Q: How does a nanobody grip a site made largely of loops, where greasy side chains lie among charges and polar backbone groups that are costly to take out of water? The target is a DUF3630 family protein.

Target sequence: MSAEFRLVFINHTWYQQNAYDIANKILSLPTYIAKNNAYCLSGSPYWDNGKSRLFDVRLFLEDTQIFIEISAHPPRIEKDLAQLFTWIRSQTEIKILDDDGQISGW

Starting nanobody: QLQLVESGGGLVQAGGSLRLSCTASGSSARMGWFRQGPGKEREFVAYINVGDGEPYYADSVKGRFTISRDNAKNTLYLQMNSLKSEDTAVYYCAALDLYNDDDEDVWGKGTRVTVSS

Structure prediction before any mutation:
Amino acid sequence: MSAEFRLVFINHTWYQQNAYDIANKILSLPTYIAKNNAYCLSGSPYWDNGKSRLFDVRLFLEDTQIFIEISAHPPRIEKDLAQLFTWIRSQTEIKILDDDGQISGW
Amino acid sequence: QLQLVESGGGLVQAGGSLRLSCTASGSSARMGWFRQGPGKEREFVAYINVGDGEPYYADSVKGRFTISRDNAKNTLYLQMNSLKSEDTAVYYCAALDLYNDDDEDVWGKGTRVTVSS
């Protein structure tokens, strides 16, 4: 099971102009492991060869928001997400909403 | 396409040391070492996250092997100390391509390490 969140930007223009910088920040996270339909993060200390990868987080950079699926948040994931969200908040005002539209704890 | 070239393998006596090198032709998010011993499946040895330099090791090599990276040379190292006969294997460098659309890791051709009694 996963929890779903929406990271929404008060300033939509900032996001559109800076989405590339956000993508680069995600690629720099130690837990980043793949990009296909989404940027995938894994908190696992292992690197399995030839097996299906397990991910803890998927980040979808959508036209006006970032959609976030969190299946687990071990300490490595919590650290990286905190780093990402803190960096974004230093640049622009955001809200991170849960599936019910309420402000999350992130 | 990202390419990886290993070097440094050879014959060494038990208790000895070797240093393996792997030079990458491009950027990656993660680099590491796997090995395949005679009649065994390829197994994880160690990796380093390029972004923060944090290393991770298989239990069988902790305290004996050290992984490091020279960012300027785009080169990954594996310092292997206190070698044992069970460390005999072909060692492969692996990398996670920064823009990996198909989830496939990139692999080198391997370098052979033989540890004699």
């Amino acid at each position: 099971m996963s929890a779903e969140f929406r990271l929404v930007f008060i300033n939509h223009t900032w996001y559109q102009q800076n989405a590339y910088d956000i993508a680069n920040k995600i690629l720099s996270l130690p837990t980043y492991i793949a990009k296909n339909n989404a940027y995938c993060l894994s908190g696992s200390p292992y690197w399995d060869n030839g097996k299906s990868r397990l991910f803890d987080v998927r980040l979808f950079l959508e036209d006006t928001q970032i959609f976030i699926e969190i299946s687990a948040h071990p300490p490595r994931i919590e650290k990286d997400l905190a780093q990402l969200f803190t960096w974004i908040r230093s640049q622009t005002e955001i809200k991170i909403l849960d599936d019910d539209g309420q402000i999350s704890g992130w | 396409q990202l390419q990886l070239v290993e070097s440094g393998g050879g014959l060494v006596q038990a208790g000895g040391s070797l240093r393996l090198s792997c030079t990458a032709s491009g950027s990656s998010a993660r680099m590491g070492w796997f090995r395949q011993g005679p009649g065994k499946e390829r197994e994880f040895v160690a990796y380093i996250n390029v972004g923060d330099g944090e290393p991770y090791y298989a239990d069988s090599v902790k305290g004996r092997f050290t992984i490091s990276r020279d960012n300027a040379k785009n080169t990954l190292y594996l310092q292997m100390n206190s070698l044992k006969s069970e460390d005999t294997a072909v060692y492969y460098c692996a990398a996670l391509d920064l823009y990996n659309d198909d989830d496939e890791d990139v692999w080198g051709k391997g370098t052979r390490v033989t540890v004699s009694s």

A: It has to cover nonpolar surface while finding partners for the polar groups it buries. All structures and effects discussed here come from computation, with no experimental measurement. Each round is compared with the reference, the best design so far. Residues are numbered sequentially along each chain, without an antibody numbering scheme.

Q: Does D52K sacrifice binding strength?

A: Yes, predicted strength drops, and the starting design remains the reference. The substitution reverses a charge on the binder, but neither version docks reliably, so the comparison is uncertain and no contact explains it.

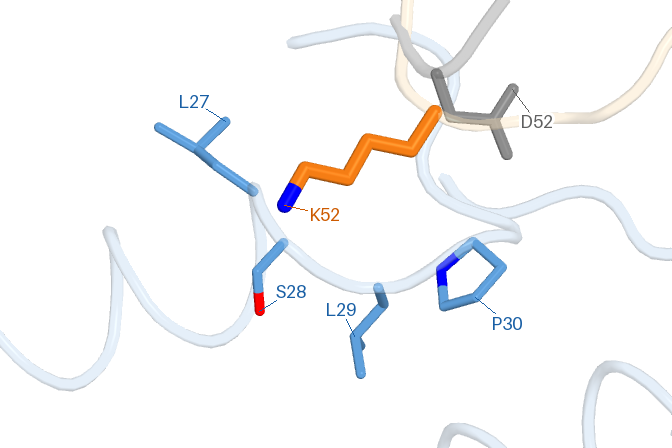
D52K near target Leu27 to Pro30, with the old binder overlaid on the new pose, the old side chain gray, the new one orange and target residues blue. Each close-up shows one of several predicted models, with close polar atoms joined by dashes; the discussion ignores those that don't recur across predictions.

Q: How do N49I and L96I together change affinity for the target?

A: They probably raise it, and both enter the reference. The model now settles into a definite pose, with binder Ile49 against target Pro30 and binder Ile96 against target Ile33 and Trp47. Branched hydrocarbons plausibly suit these nonpolar surfaces, though this round cannot divide the credit.

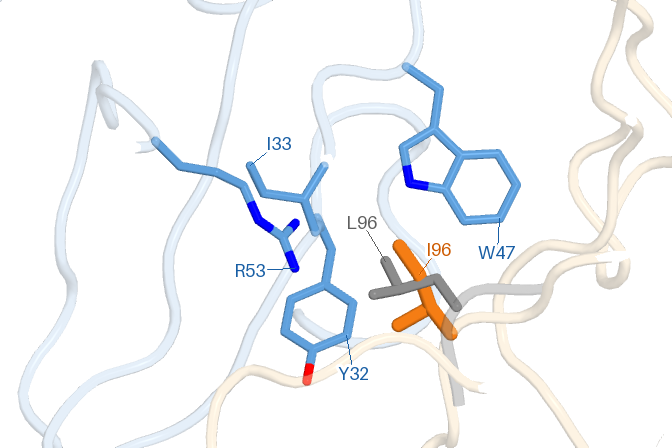
L96I beside target Tyr32, Ile33, Trp47 and Arg53.

Q: Does binding survive D105Y intact?

A: No, predicted binding weakens greatly. Binder Asp105 forms a salt bridge with target Arg53 and lies against target Trp47, hydrogen bonding to it. With tyrosine, no reliable pose emerges, presumably because a bulky neutral ring cannot replace that small carboxylate.

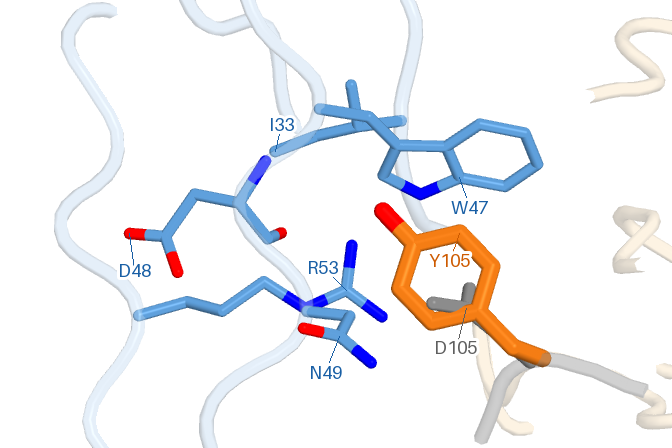
D105Y overlaid on the earlier pose, near target Trp47, Asp48 and Arg53.

Q: My colleague thinks the Y99I variant binds more poorly than the reference. Is that true?

A: Yes, the prediction agrees by a wide margin. Binder Tyr99 rests on Leu27 in a target helix, whereas the isoleucine variant has no dependable placement. Hydrophobicity alone seems insufficient, and the ring's reach or flat shape may matter.

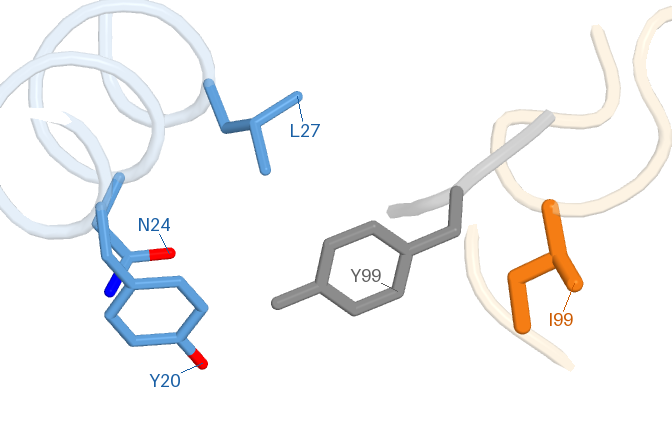
Y99I beside target Tyr20, Asn24 and Leu27.

Q: Describe the change in predicted affinity resulting from G51A.

A: Predicted affinity rises sharply, and Ala51 joins the reference. The glycine has no consistent partner, while alanine meets target Pro30. Binder Asp52 also gains contact with that proline, and binder Leu98 with target Tyr32. Meanwhile binder Phe44 leaves target Tyr46 and Trp47, and binder Tyr47 leaves target Tyr46. The added methyl may both cover the proline ring and restrain the binder's backbone.

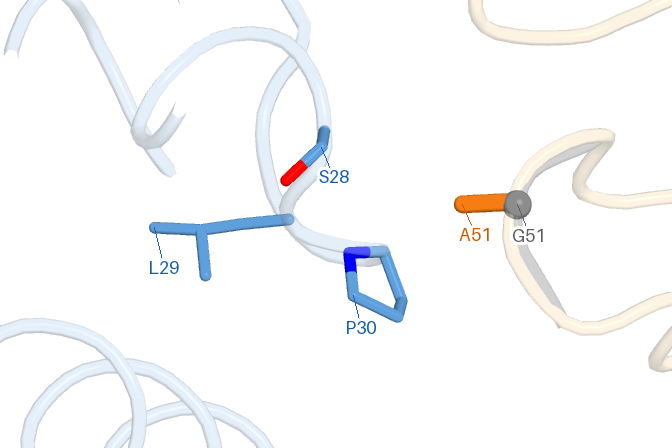
G51A near target Ser28, Leu29 and Pro30, with the old binder overlaid on the new pose.

Q: Does A29R sacrifice binding strength?

A: Yes, a great deal of predicted strength is lost. Binder Ala29 sits against target Tyr32, and with arginine the complex is no longer well defined. A long, charged side chain probably cannot be accommodated where that methyl fits.

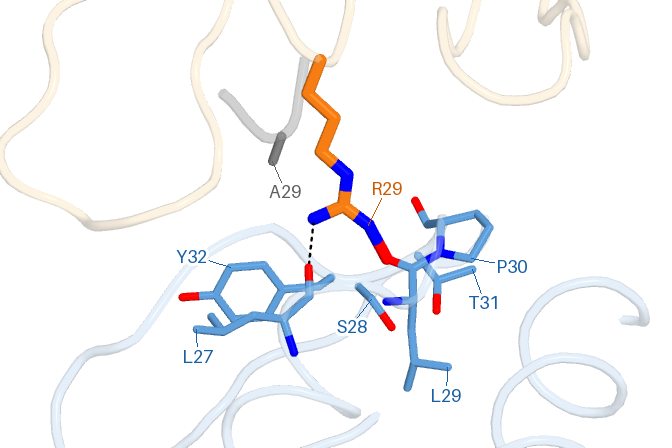
A29R beside the target stretch from Leu27 to Tyr32.

Q: How does I96R change affinity?

A: It lowers the expected affinity, so Ile96 stays. Arginine keeps the contact with target Trp47 and adds a hydrogen bond to the backbone of target Asp48, but gives up target Ile33. Elsewhere, binder Tyr47 regains target Tyr46, and binder Phe34 loses target Asn49. The new polar bond apparently fails to repay the lost packing.

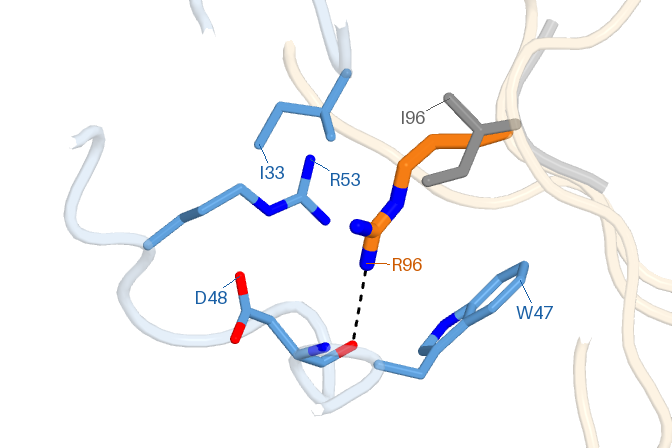
I96R among target Ile33, Trp47, Asp48 and Arg53.

Q: Does binding survive I49L intact?

A: No, modelled binding is much weaker. Both isomers touch target Pro30, but with leucine, binder Ala51 loses that proline, while binder Phe44 and Tyr47 recover the contacts they have before G51A. Moving the side chain's branch point may tip the binder back toward its earlier seating.

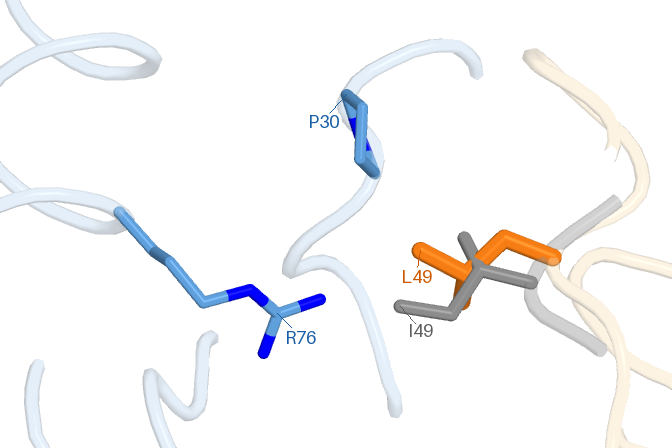
I49L beside target Pro30 and Arg76.

Q: Is my colleague right to expect poorer binding from N100Q?

A: Yes, predicted binding is weaker. Either amide only grazes target Lys35, so the differences lie elsewhere. Binder Ala51 and Asp52 leave target Pro30, binder Leu98 loses its backbone hydrogen bond to target Tyr32, and the earlier contacts of binder Phe44 and Tyr47 return. The extra methylene may shift how the whole binder sits.

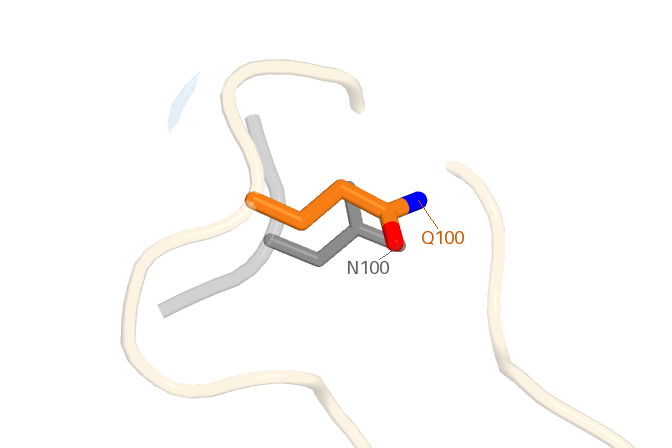
N100Q, with no target residue near enough to be drawn.

Q: Describe what I49H does to predicted affinity.

A: It falls steeply. Like isoleucine, histidine lies against target Pro30, and it adds a hydrogen bond to that residue's backbone. These contacts do not explain the loss, although the larger, rigid ring may fit awkwardly.

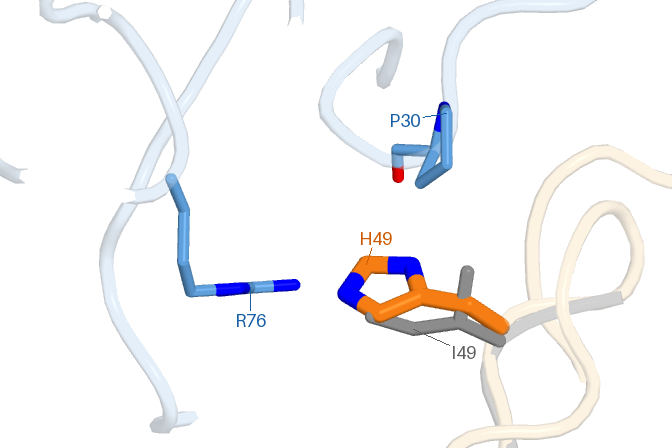
I49H beside target Pro30 and Arg76.

Q: Does A29V sacrifice binding strength?

A: No, computed strength improves, and Val29 enters the reference. Valine retains target Tyr32 and also reaches target Ile33. Binder Arg30 gains hydrogen bonds to the target backbone at Pro30 and Tyr32, and binder Tyr99 meets target Lys35. In exchange, binder Phe34 loses target Asn49, and binder Leu98 stops packing against target Leu27 and Tyr32. Taken with A29R, this suggests room for a modest nonpolar enlargement.

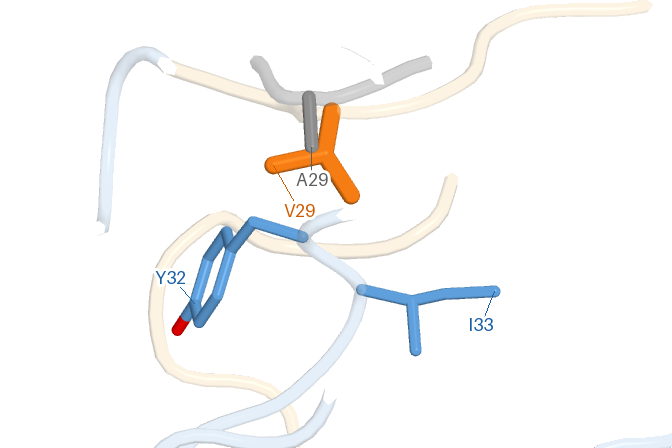
A29V beside target Tyr32 and Ile33.

Q: How does D103N change affinity?

A: It probably leaves it about unchanged in the model, and the reference keeps Asp103. The aspartate touches target Lys51, whereas asparagine hydrogen bonds to target Arg53. Binder Leu98 regains target Leu27 as binder Tyr99 loses target Lys35. These trades may cancel, and the charge here seems dispensable.

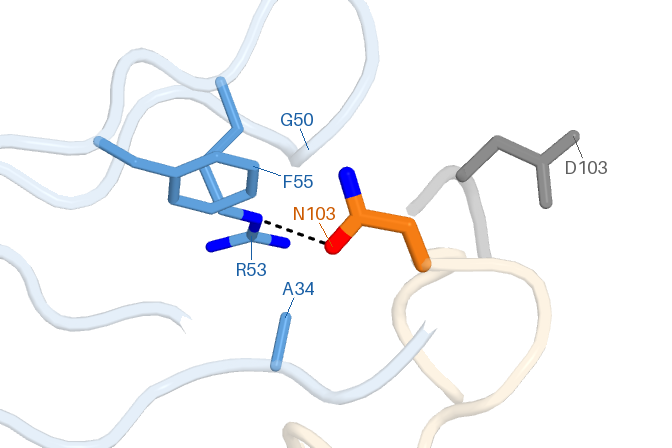
D103N near target Ala34, Gly50, Arg53 and Phe55, with the old binder overlaid on the new pose.

Q: Does binding survive D52F intact?

A: No, it is predicted to weaken severely. Binder Asp52 touches target Pro30 and forms a salt bridge with Arg76 in a target helix. Phenylalanine leaves the pose unresolved, which could reflect the added bulk, the missing charge or both.

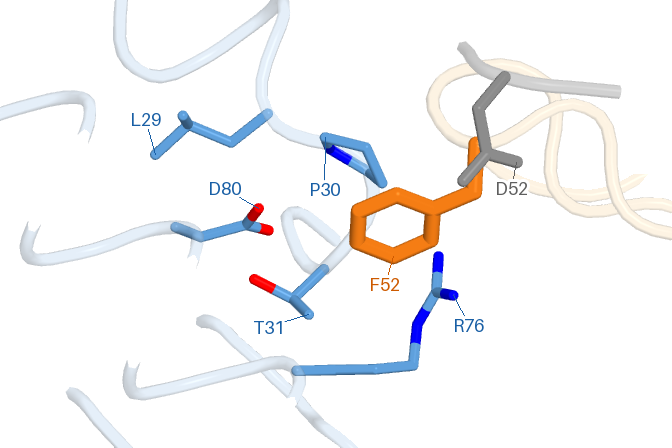
D52F overlaid on the earlier pose, near target Pro30, Arg76 and Asp80.

Q: My colleague suspects that Y47G weakens binding. Does it?

A: Yes, and the predicted loss is large. Binder Tyr47 covers target Pro45 and Trp47 and hydrogen bonds to the proline's backbone, while glycine makes no lasting contact. Binder Tyr99 also loses target Leu27 and Lys35. New contacts from binder Phe34, Glu54 and Tyr56, to target Asn49, Arg76 and Pro45 respectively, apparently cannot make up for the missing ring.

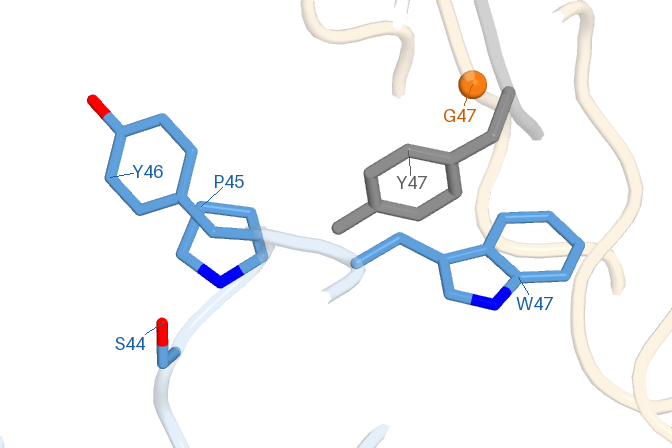
Y47G beside target Ser44, Pro45, Tyr46 and Trp47.

Q: Describe the change in predicted affinity with Y47R.

A: Predicted affinity falls sharply. The tyrosine's contacts with target Pro45 and Trp47 give way to an uncertain pose. Since arginine offers length and hydrogen bond donors yet fails as glycine does, this target loop seems to prefer a neutral aromatic partner.

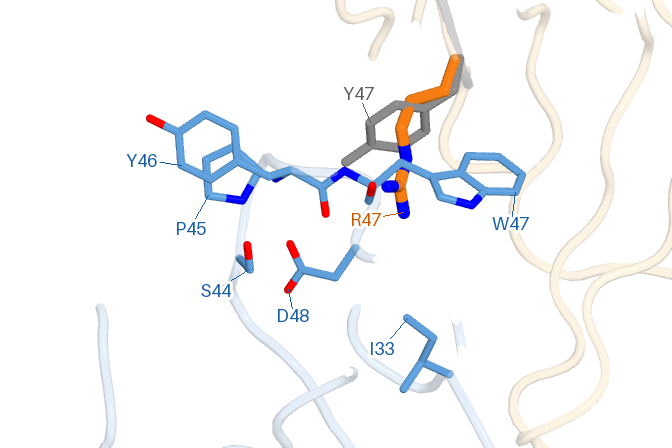
Y47R overlaid on the earlier pose, near target Ile33, Pro45 and Trp47.

Q: Does I49D sacrifice binding strength?

A: Yes, heavily, according to the prediction. Binder Ile49 leans on target Pro30, but the aspartate variant finds no convincing pose. Burying a carboxylate is probably costly here, since neither a proline ring nor its carbonyl can donate a hydrogen bond to it.

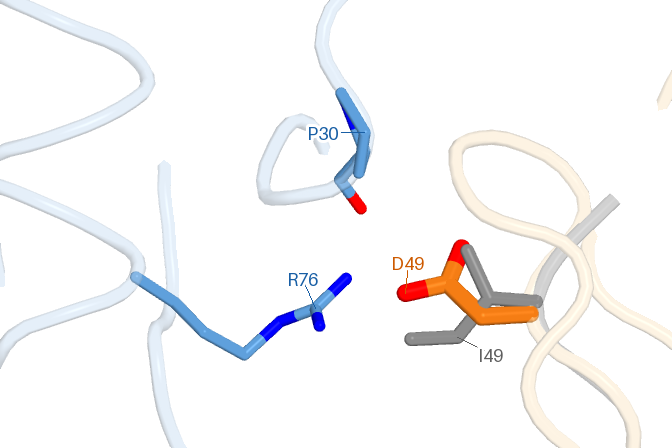
I49D overlaid on the earlier pose, near target Pro30 and Arg76.

Q: How does I49N change affinity?

A: It raises the predicted affinity, so the starting asparagine returns to the reference. Packing against target Pro30 is replaced by a hydrogen bond to its backbone. Binder Arg30 moves its hydrogen bonds from the target backbone at Pro30 and Tyr32 to that at Ser44 and Tyr46, and binder Asp52 loses its salt bridge with target Arg76.

A compact neutral amide may suit this spot because it donates a bond that isoleucine, leucine and aspartate cannot, without histidine's bulk. The result also hints that L96I drives the earlier paired gain, although the surrounding residues now differ.

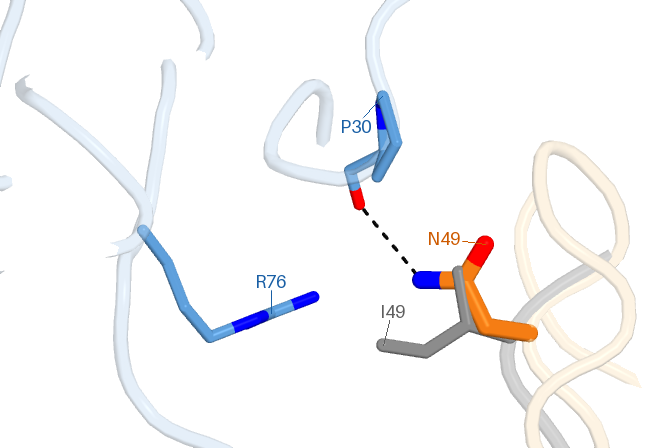
I49N beside target Pro30 and Arg76.

Q: Does binding survive G32D and Y99H together?

A: No, predicted binding weakens greatly, and neither is kept. In the reference, binder Gly32 just brushes target Trp47, and binder Tyr99 only skims target Leu27, Tyr32 and Lys35. The variant cannot be placed reliably. Aspartate might crowd the tryptophan, or histidine might stand in poorly for tyrosine, but the effects cannot be separated.

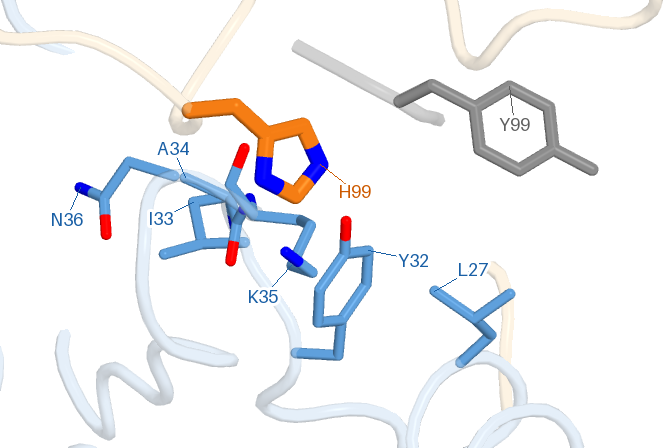
Y99H overlaid on the earlier pose, near target Leu27, Tyr32 and Lys35.

Q: Which design is best overall?

A: It is the one carrying A29V, G51A and L96I. Its predicted binding is far better than the starting design's, and its interface is modelled with confidence.

Final sequence: QLQLVESGGGLVQAGGSLRLSCTASGSSVRMGWFRQGPGKEREFVAYINVADGEPYYADSVKGRFTISRDNAKNTLYLQMNSLKSEDTAVYYCAAIDLYNDDDEDVWGKGTRVTVSS

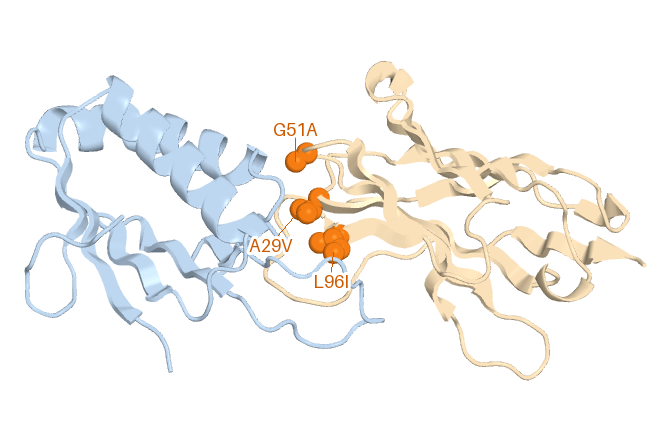
The final complex, with the target pale blue, the binder pale orange and side chains that differ from the start as orange spheres.

Q: What does this target want from a binder?

A: The predictions favor compact nonpolar side chains on the target's hydrophobic surfaces: binder Val29 on target Tyr32 and Ile33, binder Ile96 on target Ile33 and Trp47, and binder Ala51 on target Pro30. They also favor an aromatic residue at binder position 47, where tyrosine spans target Pro45 and Trp47.

Around that packing, the favored design supplies polar partners. Binder Arg30, Tyr47, Asn49, Leu98 and Asn100 make hydrogen bonds involving backbone groups, and asparagine is the best residue tried at binder positions 49 and 100. Binder Asp102 and Asp105 pair with target Arg53, though only Asp105 is tested by substitution. The predictions also support keeping binder Asp52 and Tyr99, while position 103 tolerates a neutral amide.

They disfavor arginine at binder positions 29, 47 and 96, glycine at 47, aromatic rings in place of the acids at 52 and 105, and leucine, histidine or aspartate at 49. An added hydrogen bond appears to help only when the side chain carrying it also fits.